# Side-chain choices in a minibinder for integration host factor subunit alpha

The target is bacterial integration host factor subunit alpha: MPTEIRGPRPTLVTLTKARLVDGLRETTGLPQQDATSLIEGLLESMKEALEAGEMVKISGFGNFVVRTKHARRGRNPHSGEAMTLPGRRVLTFKPSRLLRDSLQKPEPS

The starting design is a 79-residue minibinder: SSLFQELFEILIEQGIGPRPIIRYLRGIPKLDVKKYFFRNLRLAVERKGSPFQKAEYAQYLKDFEAELAADQAAEEAHQ

Folding the sequences together gives this model.
């Protein structure tokens, strides 16, 4: 069976740069170069926070941890029989104490 | 739902607050594109935001909407 064990693509792969660029152009009519620049800026801003797969610390913000779960055999919780669990990408965020405190009283901005 | 609504839903579901997203949106030069991203962000908060997150985002979204209205008025004044 085609299991994606080696080099799996997380669920987030369906939001590739090419798909986002095409989607933006279709909606906005932007030229290719302009749409590409906007999408690259968005992805780079978010990717810098996420890319490490490690703690990313932003002052007063928190840490992002990204894990990739591959398609794997698991067990059916009802029958106990083996089954294929789909792969996915899991993003975990641990907010800082400062960020958690600010969530109770929004700051002007 | 659009790809951008889905993207923002993922980020919100992971606990990203409004500040980094609004900062990025402010840097978008074309007003129509900025408004499109804002609409998708608002829809994502509405669909996937917890009650706490909806409250956290509420003032930022309101303030940014006012910024967009001001930007629109400034563009029309140059016609």
């Amino acid at each position: 069976m085609p299991t994606e064990i080696r080099g799996p693509r997380p669920t987030l792969v369906t939001l590739t740069k090419a798909r986002l660029v095409d989607g933006l152009r279709e909606t906005t009519g932007l030229p290719q170069q302009d749409a590409t620049s906007l999408i690259e800026g968005l992805l780079e801003s978010m990717k810098e926070a996420l890319e490490a797969g490690e703690m990313v610390k932003i002052s007063g913000f928190g840490n992002f941890v990204v894990r990739t779960k591959h398609a794997r055999r698991g067990r059916n919780p009802h029958s106990g029989e083996a089954m294929t669990l789909p792969g996915r990408r899991v993003l975990t965020f641990k907010p800082s104490r400062l960020l958690r405190d600010s969530l109770q009283k929004p700051e002007p901005s | 739902s659009s790809l951008f609504q889905e993207l923002f839903e993922i980020l919100i579901e992971q606990g990203i607050g409004p500040r980094p997203i609004i900062r990025y949106l402010r840097g978008i030069p074309k007003l129509d594109v900025k408004k499109y991203f804002f609409r998708n962000l608002r829809l994502a908060v509405e669909r996937k935001g917890s009650p706490f997150q909806k409250a956290e985002y509420a003032q930022y979204l309101k303030d940014f909407e006012a910024e967009l209205a001001a930007d629109q008025a400034a563009e029309e004044a140059h016609q």

The site is mostly helical and hydrophobic. The binder's first helix meets target Leu15, Arg19, Leu20, Leu24, Ile39 and Met46; its second meets Leu38, Gly41 and Leu42; its third meets Leu24, Thr27, Thr28 and Leu30. All structures and binding outcomes here are computed estimates, unchecked by experiment.

## Trial 1

Q: What does p.Tyr36Leu do in the binder's third helix?

A: It ranks worse than the start. Tyr36 rests against target Leu24 and Thr27, whereas the leucine variant cannot be placed reliably. The ring's reach may matter here.

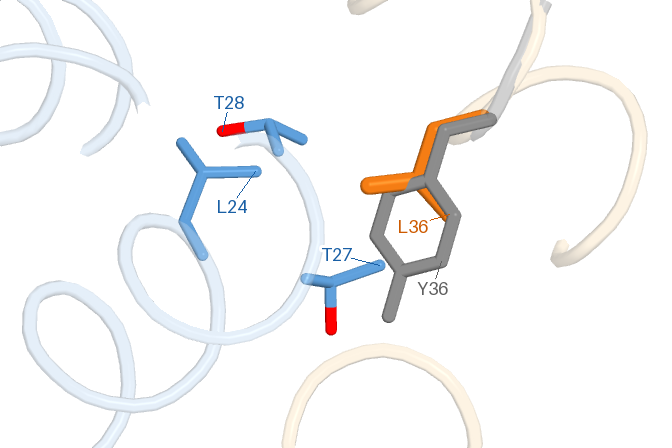
p.Tyr36Leu overlaid on the earlier pose, with the old side chain gray, the new orange, and target Leu24, Thr27 and Thr28 blue. The close-ups each come from a single predicted structure, whose polar contacts are dashed; the description keeps to bonds found in a majority of the models.

## Trial 2

Q: How does p.Leu7Gln fare in the first helix?

A: It comes out far behind the start in the prediction. Leu7 contacts target Leu15; with glutamine, the pose is uncertain. A polar amide probably substitutes poorly for leucine's branched hydrocarbon.

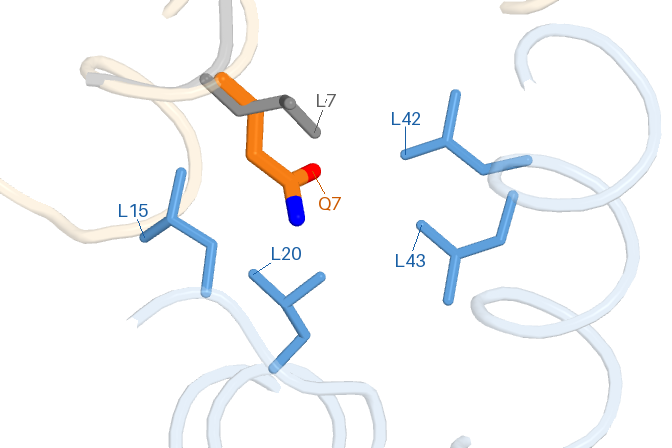
p.Leu7Gln overlaid on the earlier pose, with target Leu15, Leu20, Leu42 and Leu43.

## Trial 3

Q: What follows from p.Gln14Leu, further along that helix?

A: The variant is far inferior to the start by the score. Gln14 only grazes target Phe93, and leucine yields no dependable pose. So faint a contact does not explain the drop.

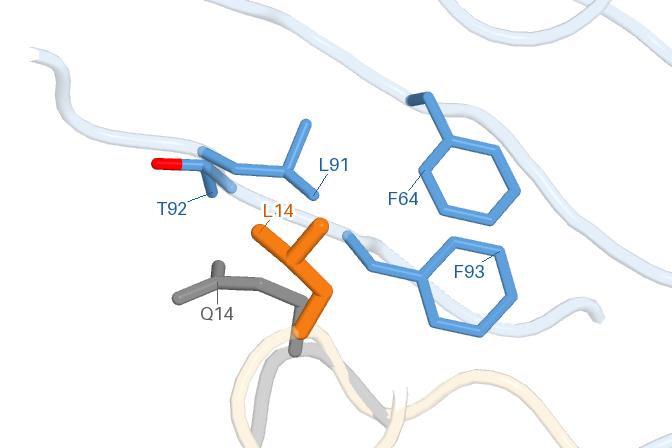
p.Gln14Leu overlaid on the earlier pose, with target Phe64, Leu91 and Phe93.

## Trial 4

Q: How does p.Phe4Leu, in the first helix, compare with the start?

A: It ranks better and becomes the best design so far. Phe4 lies against target Leu20, Leu24 and Ile39, while Leu4 merely brushes Leu20 and Leu42. The binder shifts: its Phe8, Ile10 and Phe37 gain contacts with target Leu42, Val66 and Leu38, respectively, and its Leu3 loses target Leu20. The smaller side chain may let other residues settle closer.

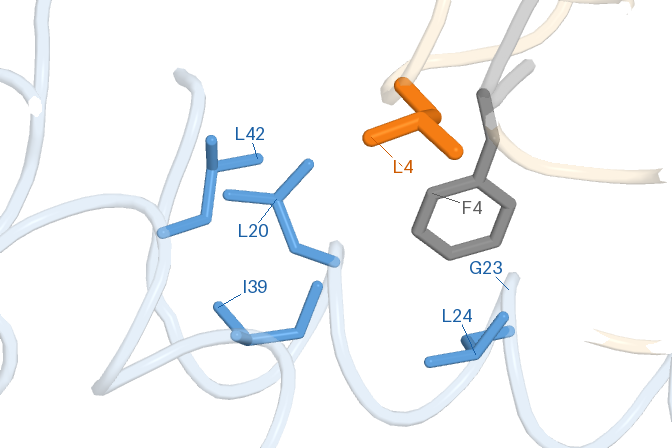
p.Phe4Leu with target Leu20, Leu24, Ile39 and Leu42.

## Trial 5

Q: With Leu4 carried forward, what does the loop substitution p.Ile16Trp do?

A: The variant is predicted to bind far more weakly. Ile16 touches target Leu50, but tryptophan leaves the binder's placement unresolved. Its double ring may be too bulky.

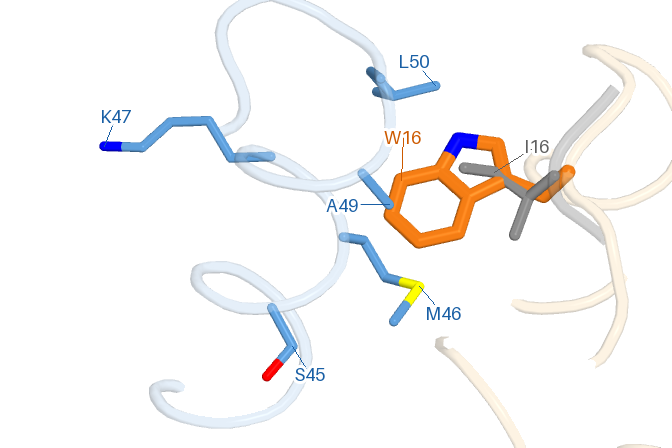
p.Ile16Trp overlaid on the earlier pose, with target Met46, Ala49 and Leu50.

## Trial 6

Q: What happens when p.Tyr24Phe removes a hydroxyl from the second helix?

A: The design ranks far worse. Tyr24 hydrogen-bonds to the backbone of target Leu38 and lies against Gly41 and Leu42. Phenylalanine keeps the ring but cannot make that bond, and gives no reliable pose, suggesting that the hydroxyl anchors this helix.

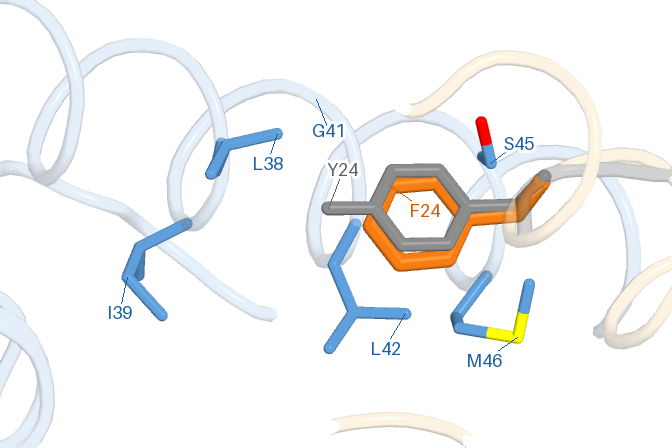
p.Tyr24Phe overlaid on the earlier pose, with target Leu38, Gly41 and Leu42.

## Trial 7

Q: Where does p.Leu7Met, in the first helix, rank?

A: Far worse than the best design so far. Leu7 now nestles among target Leu15, Leu20 and Leu43; methionine's contacts are uncertain. Since both glutamine and hydrophobic methionine fall behind, leucine's shape seems to matter.

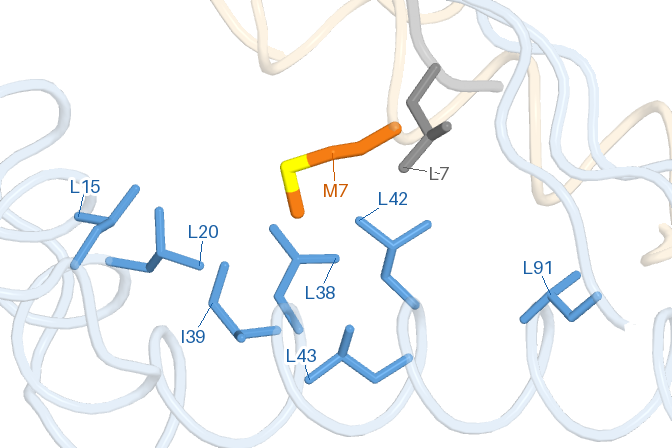
p.Leu7Met with target Leu15, Leu20, Leu42 and Leu43.

## Trial 8

Q: What is the effect of p.Gln14Val in the first helix?

A: It comes out far behind in the prediction. Gln14 now has no consistent target partner, and the valine variant lacks a trustworthy pose, so contacts offer no explanation. Valine's low helix propensity could contribute, but would not account for leucine's result.

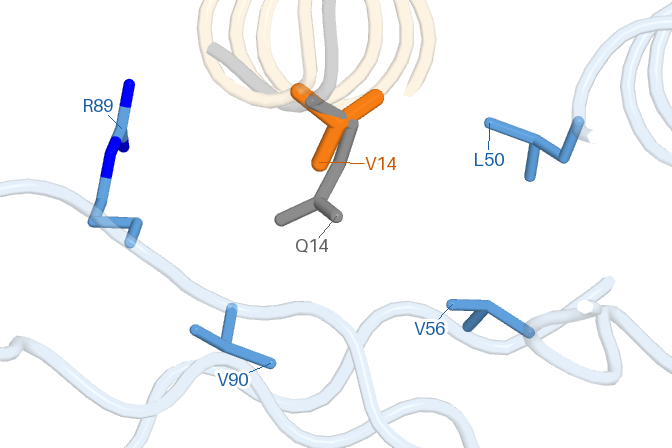
p.Gln14Val overlaid on the earlier pose, with target Leu50, Val56, Arg89 and Val90.

## Trial 9

Q: How does the design respond when p.Glu9Thr removes a charge from the first helix?

A: It is predicted to bind much more weakly. Glu9 lies against target Arg89 and forms a salt bridge with it. Short, neutral threonine cannot replace that pairing, which may be why its pose is uncertain.

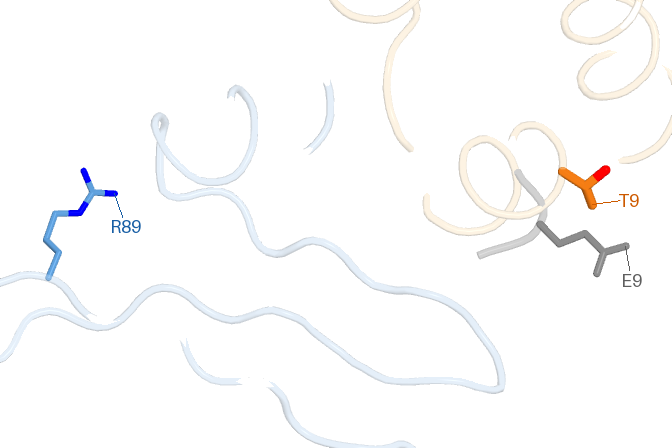
p.Glu9Thr with target Arg89.

## Trial 10

Q: What does p.Ile28Met do in the loop after the second helix?

A: By the score, it is far inferior. Ile28 sits against target Leu38, while the methionine variant has no convincing placement. A compact, branched side chain may fit better than a flexible one.

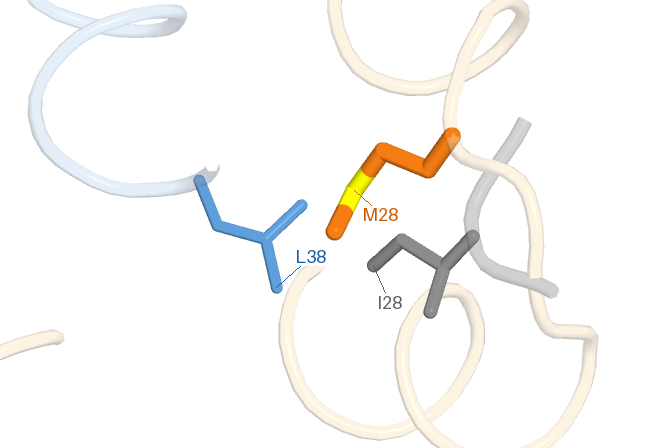
p.Ile28Met with target Leu38.

## Trial 11

Q: How does p.Gln14Ile fare in the first helix?

A: It ranks far worse. Gln14 has no stable target contact to lose, and isoleucine leaves the pose in doubt. Leucine, valine and isoleucine together suggest that aliphatic residues suit this position poorly, for reasons the contacts do not reveal.

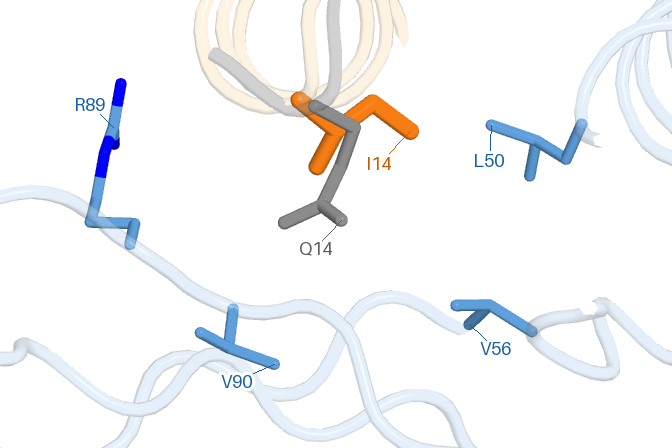
p.Gln14Ile overlaid on the earlier pose, with target Leu50, Val56, Arg89 and Val90.

## Trial 12

Q: What happens when p.Leu11Phe adds a ring to the first helix?

A: The variant is predicted to bind more tightly and becomes the best design so far. Leu11 contacts target Met46; Phe11 keeps that contact and reaches Leu42 too, although binder Ile10 loses target Val66. The broader side chain probably covers this hydrophobic patch more fully.

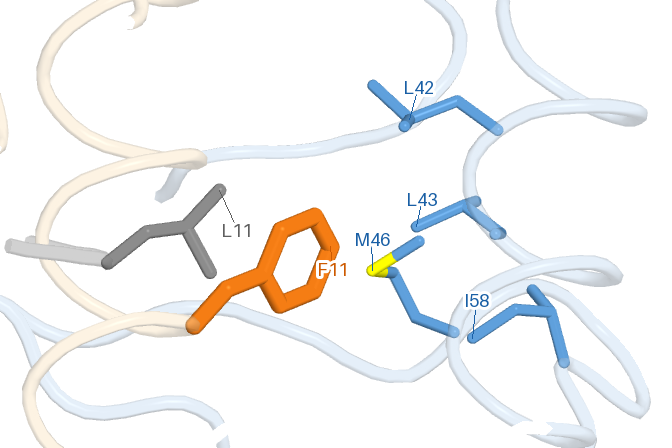
p.Leu11Phe with target Leu42, Leu43, Met46 and Ile58.

## Trial 13

Q: With Leu4 and Phe11 in place, what does p.Leu3Pro do near the first helix's beginning?

A: It comes out ahead in the prediction and is kept. Leu3 touches target Leu15 and Arg19, whereas Pro3 touches Arg19 and Leu20. Binder Glu6 gains a salt bridge to target Arg19, and binder Tyr36 a hydrogen bond to target Thr27. Proline is often tolerated in a helix's first turn, where its rigidity may help seat the binder.

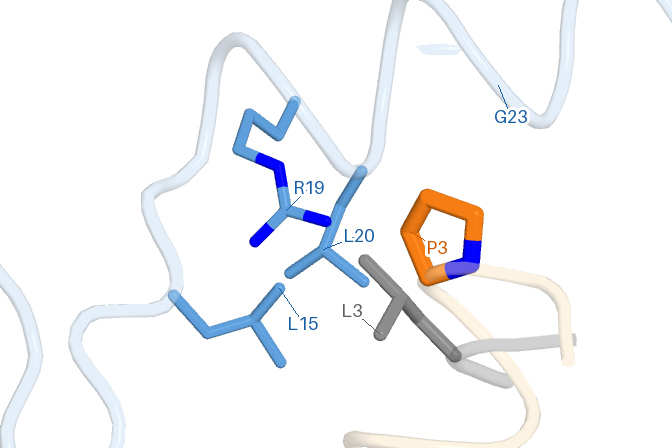
p.Leu3Pro with target Leu15, Arg19, Leu20 and Gly23.

## Trial 14

Q: How does p.Arg23Lys, in the second helix, compare with the best design so far?

A: It ranks about the same and is not carried forward. Arg23 forms a salt bridge with target Glu54; Lys23 finds no lasting partner, and the pose shifts. The bridge may contribute little, or the shift may compensate.

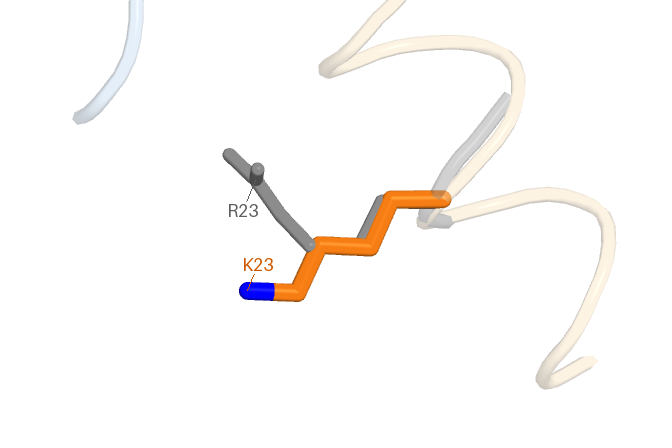
p.Arg23Lys with the old binder overlaid on the new pose and no target residue near enough to draw.

## Trial 15

Q: What follows from p.Gly17Leu, in the loop after the first helix?

A: The design is far inferior by the score. Gly17 makes no consistent target contact and the variant's placement is unclear, so contacts do not explain this. The loop may need glycine's backbone freedom.

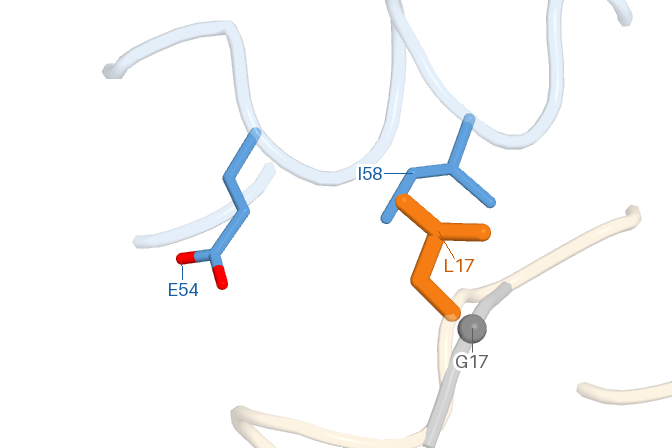
p.Gly17Leu overlaid on the earlier pose, with target Glu54 and Ile58.

## Trial 16

Q: What does the charge reversal p.Glu6Arg do in the first helix?

A: The variant is predicted to bind far more weakly. Glu6 pairs with target Arg19, while arginine gives no dependable pose. Repulsion probably replaces the salt bridge.

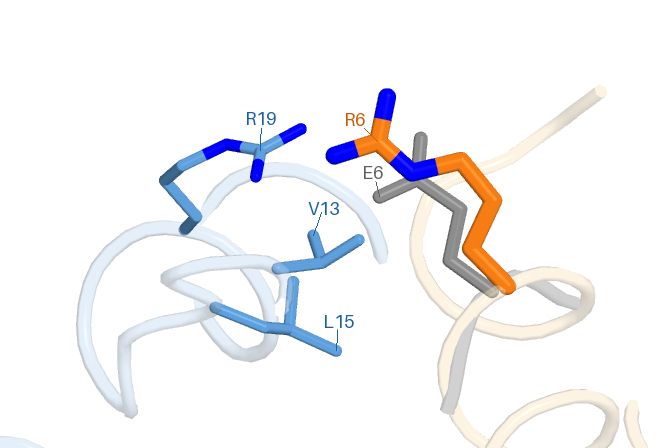
p.Glu6Arg overlaid on the earlier pose, with target Val13, Leu15 and Arg19.

## The design and its interface

The overall best, from trial 13, carries p.Leu3Pro+p.Phe4Leu+p.Leu11Phe. It ranks far better than the start, and its interface is predicted with confidence.

Its sequence is: SSPLQELFEIFIEQGIGPRPIIRYLRGIPKLDVKKYFFRNLRLAVERKGSPFQKAEYAQYLKDFEAELAADQAAEEAHQ

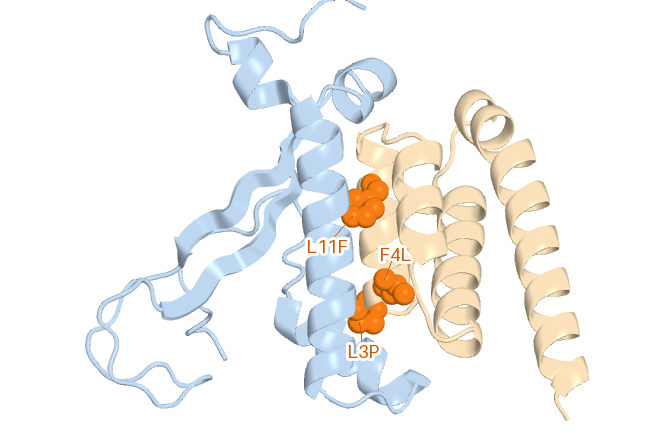
The final complex, with the target pale blue, the binder pale orange and the substituted side chains as orange spheres.

The predictions favor a hydrophobic binder face with closely fitted shapes. Leu7 sits among target Leu15, Leu20, Leu42 and Leu43, while aromatic Phe11 covers target Leu42, Met46 and Phe64. Proline is preferred to leucine at binder position 3, and leucine to phenylalanine at 4. In the binder's loops, branched Ile16 meets target Met46 and Met55, and Ile28 meets target Leu38. Binder Phe8, Pro20, Ile21, Val33 and Phe37 add nonpolar contacts, though no trial varies them.

The favored polar anchors are tyrosines at binder positions 24 and 36, hydrogen-bonded to the target's Leu38 backbone and Thr27, respectively, and glutamate at 6, facing target Arg19. Binder Glu9, Gln14 and Gly17 are also preferred, despite lacking steady contacts in the final model. The predictions disfavor removing those tyrosine hydroxyls or acidic charges, enlarging loop positions 16 or 17, placing aliphatic residues at 14, and trading the branched side chains at 7 or 28 for flexible ones.